Biochemist: The target is protein adenylyltransferase: MHPVIREKIPEIGRIAARHRVKRLGVFGSATGDRFDPASSDIDFVVEFEPMAPVEHARAYFGLAEDLARAFGREVDLVELSAVRNPFFRRSVEETCRDIYAVA

The starting nanobody, numbered sequentially along its chain, is: QVQLVESGGGLVQAGGSLRLSCAASGFTDSLQYVAWFRRAPGKEREFVAAIDLRSDATFYTDSVKGRFTISRDHAKNTVSLQMNSLRPEDTAVYYCATNNLLDGKLYWGQGTRVTVSA

Predicted structure:
């Protein structure tokens, strides 16, 4: 995990808790040596606590906006339960590294 | 890839109305939500409203509930925000955003300015 992400884990934890996140991880270039801290997008994967649809939409976009603000760049935010491609879902599950989880 | 273009902003007096539109193009078959955000001068961007494109369920922040209505035109891949009973505190740049389930990415438009004069 790149130091830029590791340094922000406490802030990410506060953001995740604010949006009722059950689990948050990173995948893709953020987990490898090819990550460019100045220009690479950060790929997040999220699982939310159970919530009503109206709360879910607010949480999804609110989390994405707060993460983008924390890193000063656009982010990608994948919710695994919404992914329809099973090969992509498995790839994310196999490569993601957790950065926040509720006990 | 998805491109979003907002339109419909302008100057309006308090109590007036504006209708914003968000036109989506590109790979639009897998979009989940379309949302409107706004950024007032000197403030952070804040959530305004969203529509779930699969169910047509709509969501609003409390300060706009009852005054703003989000809706979509299925045939044109557009989402509109009807803003009624506008107040000076609604003055902001309004952005539309969407998420694409195929690539997991969020897409943002460039924004449209709304100014509400007293």

Structural biologist: All structures here, and all gains or losses in binding, are computed rather than measured.

Biochemist: Would the binder mutant Y33->V/A97->R outcompete the starting design?

Structural biologist: No, it is predicted to lose. Binder Y33, in CDR1, hydrogen-bonds to target H56 and packs against H56, A57, Y60 and F61, while binder A97 grazes target F61. The mutant has no reliable pose. Losing the ring or putting a long, charged side chain beside that nonpolar patch could each be responsible.

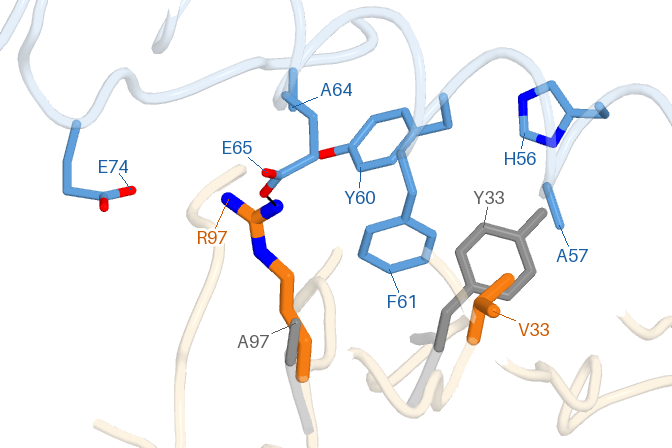
Y33->V/A97->R near target H56, A57, Y60 and F61, with old side chains gray, new ones orange and target residues blue. Each close-up shows one of several predicted models, with close polar atoms joined by dashes; the description keeps to bonds found in a majority of the models.

Biochemist: Which direction does binding move with Q32->N/D103->T?

Structural biologist: Downward, in the prediction. Binder Q32 only brushes target H56 and A82, and binder D103 has no lasting contact. The mutant cannot be placed with confidence, and such sparse contacts don't explain why.

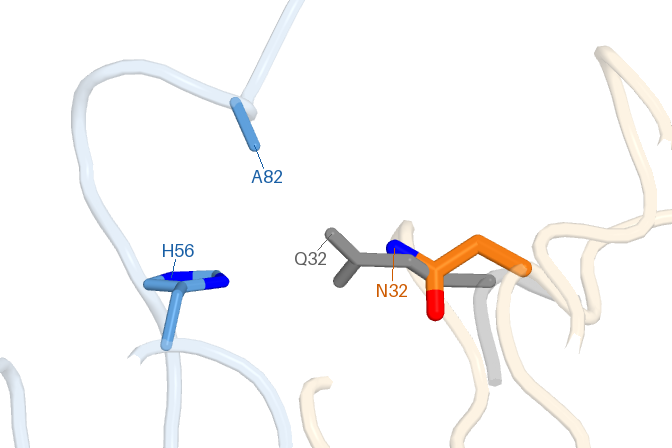
Q32->N with target H56 and A82.

Biochemist: True or false: Y33->K/G104->K changes binding very little.

Structural biologist: False; predicted binding deteriorates sharply, with no dependable pose. Besides removing the binder's Y33 ring, this alters G104 in CDR3, whose backbone hydrogen-bonds to that of target L77. Glycine may permit a close approach that lysine obstructs, though neither edit is isolated.

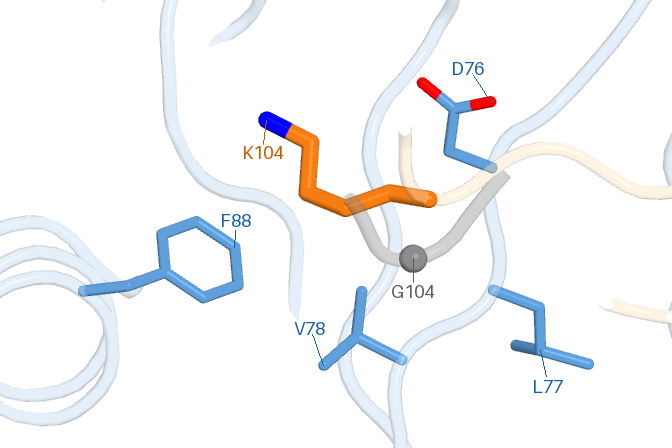
G104->K with target D76, L77, V78 and F88.

Biochemist: Does A57->S/D103->T in the binder improve binding, or is it a liability?

Structural biologist: It improves predicted binding and becomes the parent. Binder position 57 makes no steady contact either way, while T103 now lightly touches target D76 and V78. Binder N99 gains packing against target F61, and binder K105 a salt bridge to target D76. Removing a negative charge near that aspartate may help, although D103->T also appeared in a losing pair.

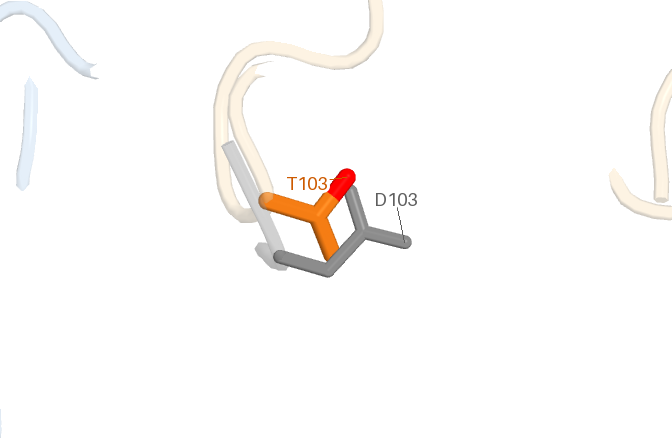
D103->T, with no target residue near enough to draw.

Biochemist: Does Y33->R/L102->V weaken or strengthen the association?

Structural biologist: Neither, as modelled, so the parent stays. Binder R33 keeps the hydrogen bond to target H56 and packing against F61, but stops packing against H56 and A57. Binder V102 grazes target V78 as well as the F88 that leucine brushed. Elsewhere, binder W108 meets target F61, while binder R54 nears the like-charged target R84. Gains and losses may cancel.

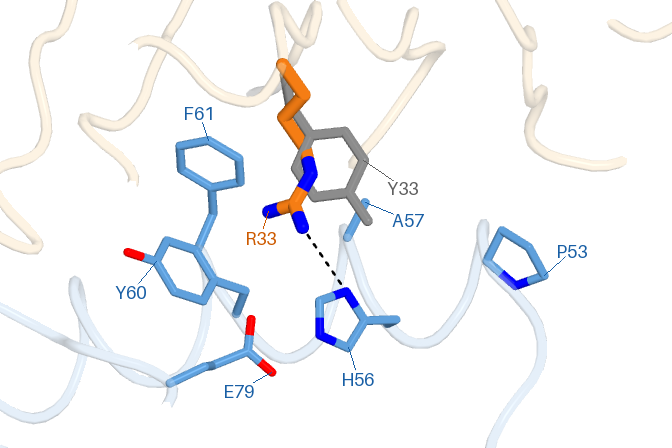
Y33->R with target H56, A57, Y60 and F61.

Biochemist: Would Q32->N/L102->I bind better or worse than the parent?

Structural biologist: Far worse, by prediction. Binder N32 loses glutamine's faint contact with target H56, and binder I102 skims target V78 and F88. These small shifts don't explain so large a drop, but Q32->N has now appeared in two losing mutants, making it the suspect.

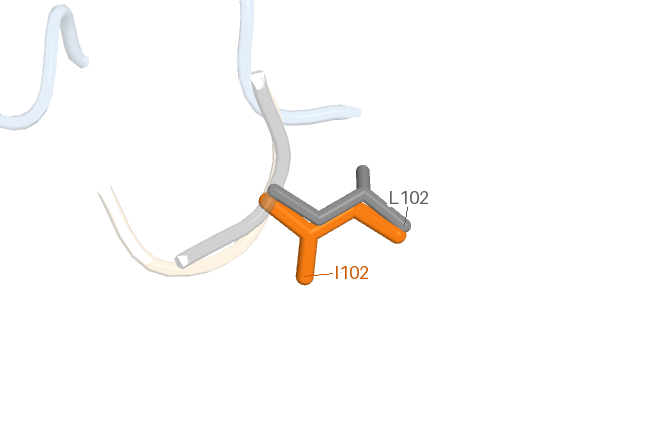
L102->I, with no target residue within drawing range.

Biochemist: Would L101->P/L102->I outcompete the parent?

Structural biologist: Yes, it is expected to, and both edits carry forward. Binder P101 keeps leucine's contact with target A82, adds Y60, and forms a backbone hydrogen bond with target E79. Binder I102 settles against target A82 and V83, where leucine only brushed F88, and binder W108 gains target F61. Proline restricts the backbone, so it may hold CDR3 in a shape that suits the target's strand.

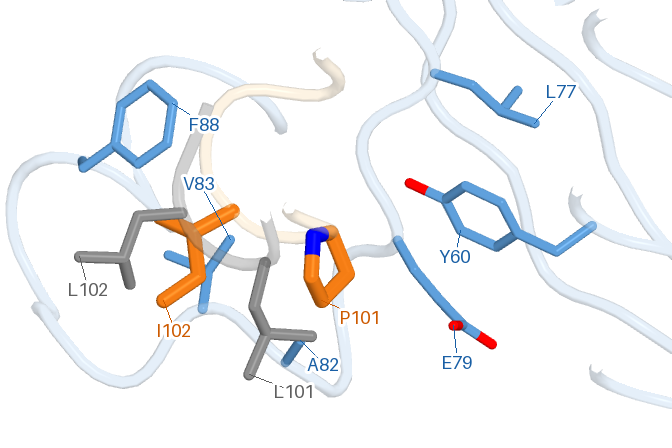
L101->P/L102->I with target Y60, E79, A82 and V83.

Biochemist: Which way does binding move with P101->W/L106->I?

Structural biologist: Nowhere; the prediction stays about flat and the parent stands. Binder W101 keeps target A82 but loses Y60 and the E79 bond, and binder I102 slips off A82. Binder I106 covers target Y60, F61 and A64 just as leucine did. Nothing obvious compensates, so the E79 bond seems not to be indispensable.

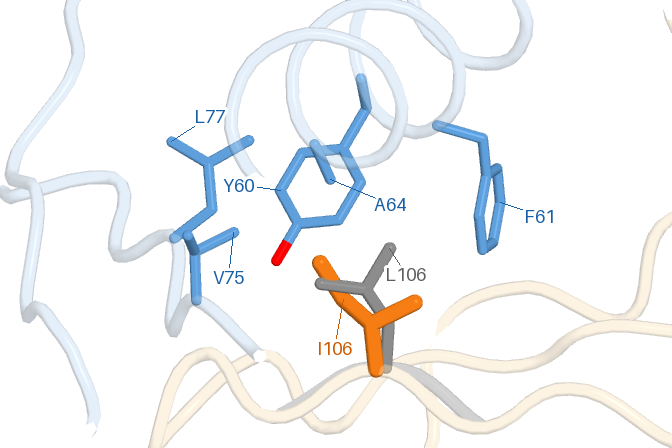
L106->I with target Y60, F61 and A64.

Biochemist: True or false: N99->V/L106->F makes little difference to binding.

Structural biologist: False; computed binding falls steeply, and no trustworthy pose emerges. In the parent, binder N99 and L106 both lie against target Y60 and F61. A branched valine or a bulky phenylalanine might fit poorly against those helix-borne rings, but I can't separate their effects.

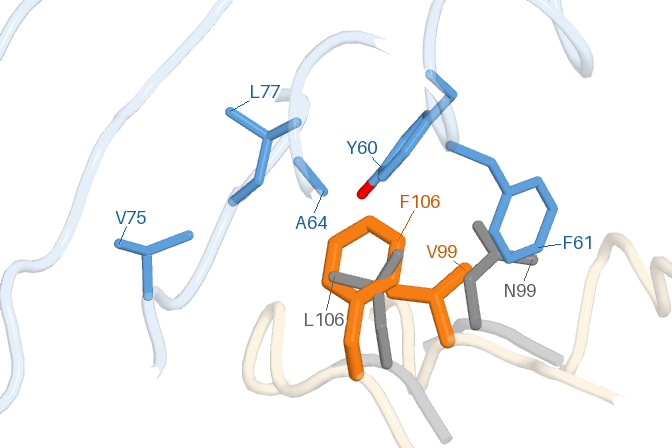
N99->V/L106->F with target Y60, F61 and A64.

Biochemist: Is N100->F/G104->W an improvement or a liability?

Structural biologist: A severe predicted liability, leaving the pose uncertain. Binder N100 only grazed target Y60, but binder G104 made the backbone bond to target L77. Both large replacements for that glycine accompany large losses, suggesting little room beside the strand, although each came with another edit.

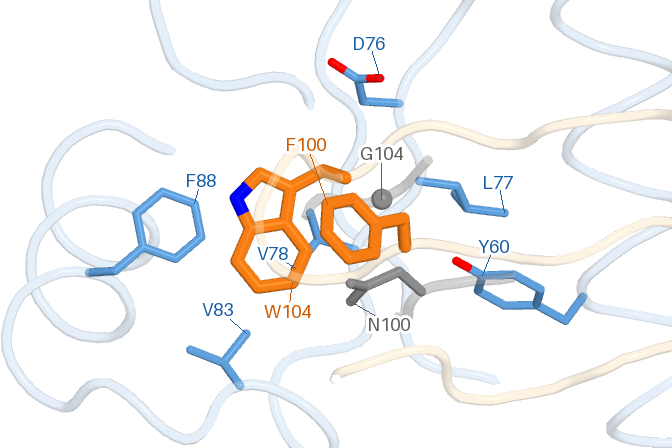
N100->F/G104->W with target Y60, D76, L77 and V78.

Biochemist: Does I102->Y/K105->R strengthen or weaken the association?

Structural biologist: It weakens it in the model. Binder K105 bridges to both target D41 and D76, whereas arginine keeps only D76. Binder Y102 retains target A82 but trades V83 for R84. Binder P101 also loses its packing and backbone bond, so the larger side chains may displace the loop.

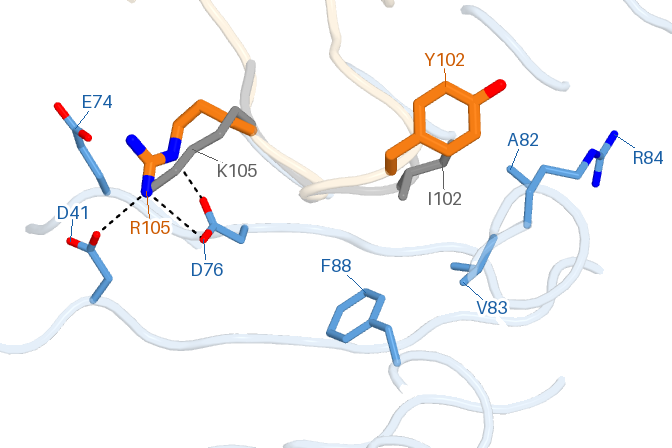
I102->Y/K105->R with target D41, D76, A82, V83 and R84.

Biochemist: Would T98->V/N99->F bind better or worse?

Structural biologist: Much worse, the prediction says, with no convincing placement. Binder T98 scarcely reached target F61, while N99 rested against both Y60 and F61. This is another large loss involving binder N99, so I infer that a small polar residue suits that spot despite its aromatic neighbours.

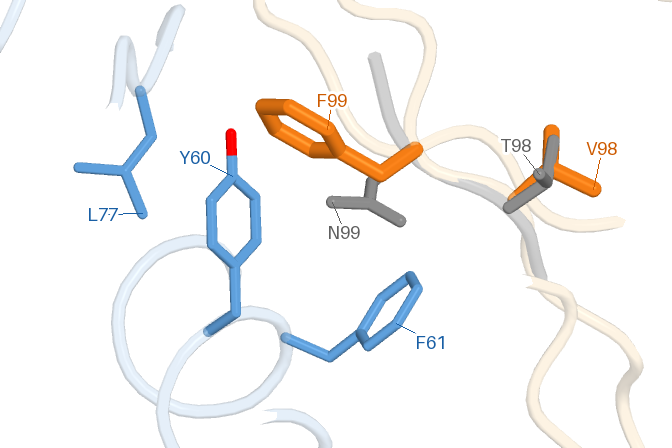
T98->V/N99->F laid onto the parent's pose, with target Y60, F61 and L77.

Biochemist: Would N100->F/I102->M beat the parent to the target?

Structural biologist: No, it is expected to lose. Binder F100 gives up a light touch on target Y60, and binder M102 leaves target A82 and V83, merely brushing F88. Binder P101 loses its contacts too, though binder R45 gains packing against target E65. Flexible methionine may anchor the loop less well than branched isoleucine.

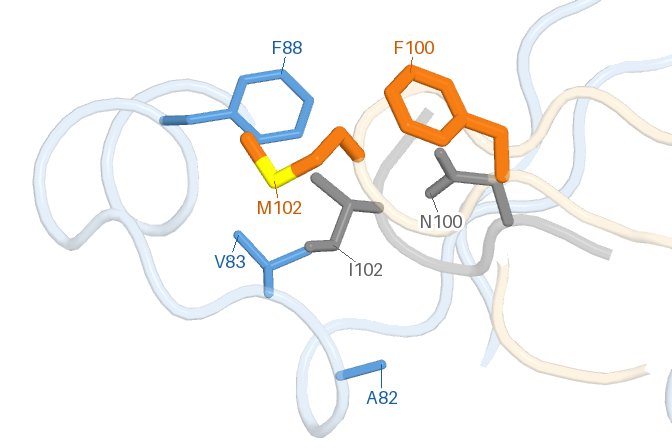
N100->F/I102->M with target A82, V83 and F88.

Biochemist: Where does binding go with R54->Y/P101->N?

Structural biologist: Far downward, as computed. Binder R54 sits near target R84, so removing its positive charge should ease repulsion. Yet the mutant has no reliable pose. Replacing binder P101, which engaged target Y60, E79 and A82, may outweigh any relief.

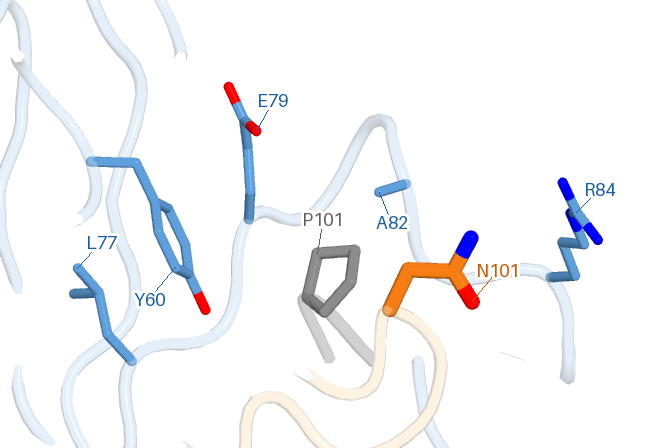
P101->N with target Y60, E79 and A82.

Biochemist: True or false: R54->F/P101->L leaves binding nearly unchanged.

Structural biologist: False; modelled binding deteriorates greatly. Binder F54 finds no steady partner, and L101 keeps only target A82. Binder F47, I102 and W108 lose their packing against target V54, A82 and F61, respectively. Undoing the proline may loosen the interface, but the R54 edit could contribute.

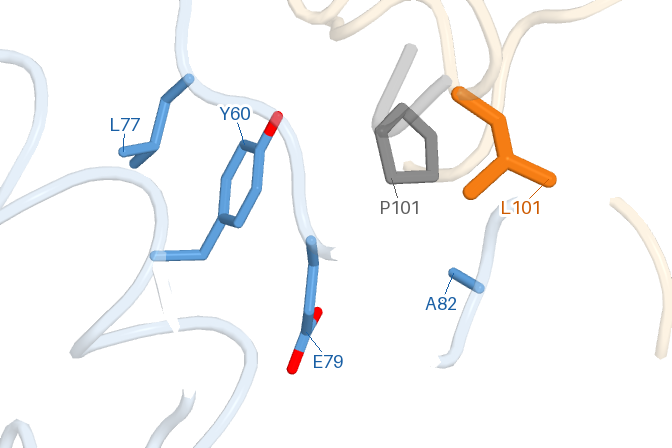
P101->L with target Y60, L77, E79 and A82.

Biochemist: Does R54->F/K105->R help binding, or is it a liability?

Structural biologist: It's a predicted liability. The like-charge pairing with target R84 disappears, but binder R105 again holds target D76 without D41, and binder P101 again loses its contacts. Both mutants carrying K105->R share that pattern, suggesting lysine's shape matters as well as its charge.

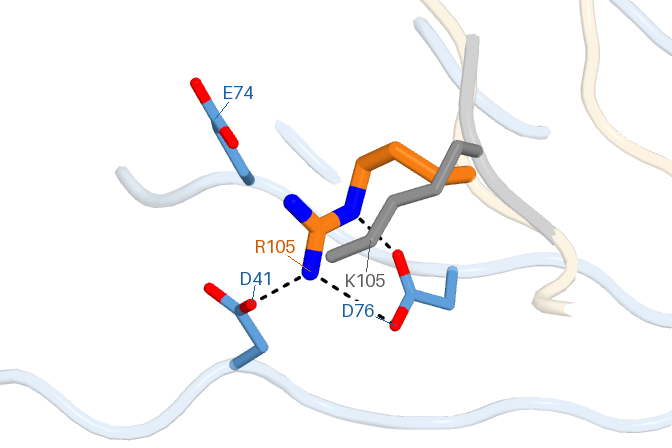
K105->R with target D41, E74 and D76.

Biochemist: Does T98->M/I102->F weaken or strengthen the association?

Structural biologist: It weakens it greatly, by prediction. Binder M98 grazes target F61 as threonine did. Binder F102 moves from target A82 and V83 to N85, and binder P101 loses its packing and backbone bond. The ring may be too bulky for the spot isoleucine occupies.

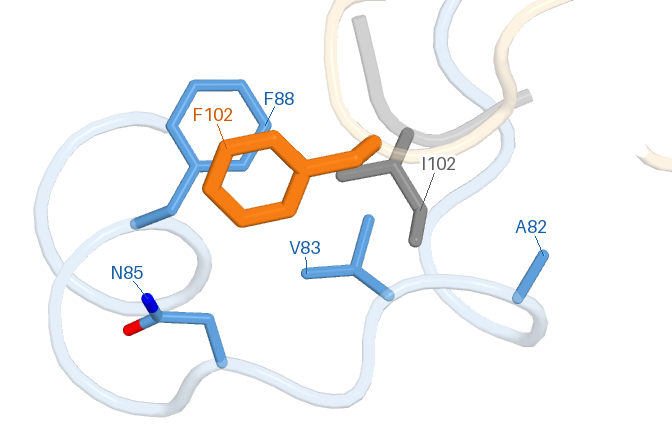
I102->F with target A82, V83, N85 and F88.

Biochemist: Would Q32->R/P101->L bind better or worse than the parent?

Structural biologist: Far worse, as modelled. Binder R32 turns a faint contact with target E79 into a salt bridge, but binder L101 loses Y60 and the E79 backbone bond and hardly reaches A82. Binder I102 and K105 lose packing against target A82 and D76, respectively. The new charge pair apparently cannot make up for a loosened CDR3.

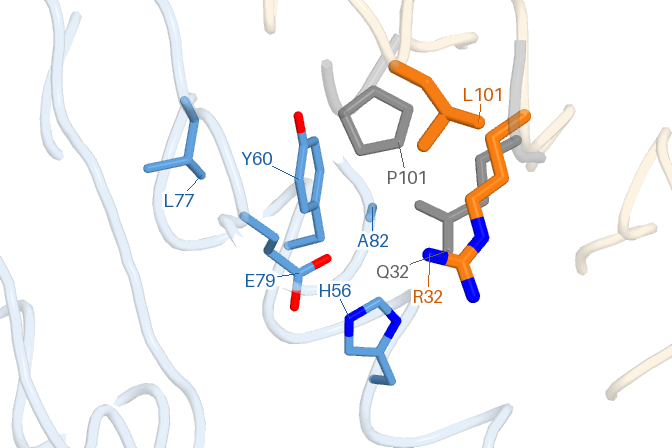
Q32->R/P101->L with target H56, Y60, E79 and A82.

Biochemist: Would S30->D/L106->V outcompete the parent?

Structural biologist: Yes, it is predicted to, and both edits are kept. Binder position 30 has no steady contact before or after. The smaller binder V106 still rests against target Y60 and F61 but lets go of A64. The contacts don't explain the gain, and neither edit can take sole credit.

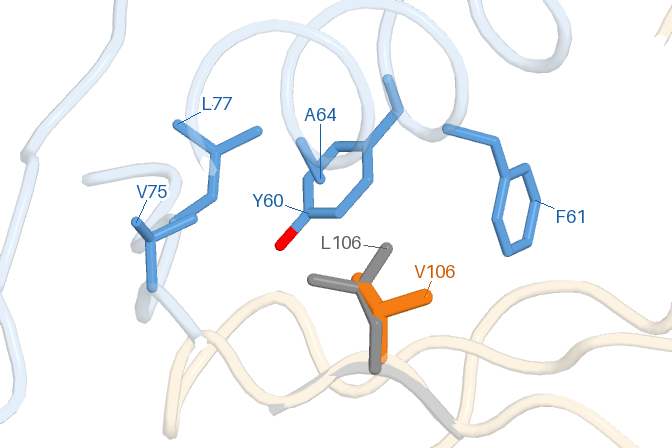
L106->V with target Y60, F61 and A64.

Biochemist: Which design comes out best overall?

Structural biologist: The one carrying S30->D/A57->S/L101->P/L102->I/D103->T/L106->V, which has a confidently modelled interface and is predicted to bind far better than the start: QVQLVESGGGLVQAGGSLRLSCAASGFTDDLQYVAWFRRAPGKEREFVAAIDLRSDSTFYTDSVKGRFTISRDHAKNTVSLQMNSLRPEDTAVYYCATNNPITGKVYWGQGTRVTVSA

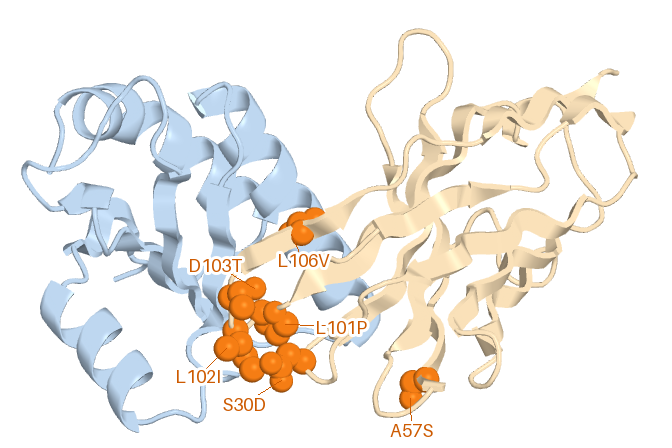
The final complex, with the target pale blue, the binder pale orange and side chains that differ from the start as orange spheres.

Biochemist: So what does this target want from a binder?

Structural biologist: The predictions favor covering the target's Y60 and F61 patch with binder Y33, A35, F37, A97, N99, V106 and W108, keeping asparagine at 99 and an aliphatic side chain at 106. Nearby, binder F47 and F59 cover target V54, while binder R39 and R45 pair with target E65.

They also favor backbone bonds from binder G104 and P101 to target L77 and E79, isoleucine at binder 102 against target A82 and V83, and lysine at binder 105 between target D41 and D76, with neutral threonine close by at 103.

In the binder, they disfavor bulk at 104, aromatics or methionine at 102, hydrophobic replacements at 99, arginine at 105, asparagine at 32, and leucine or asparagine in place of P101, although a mutant with tryptophan there holds level. All edits came in pairs, so each single-position preference remains an inference.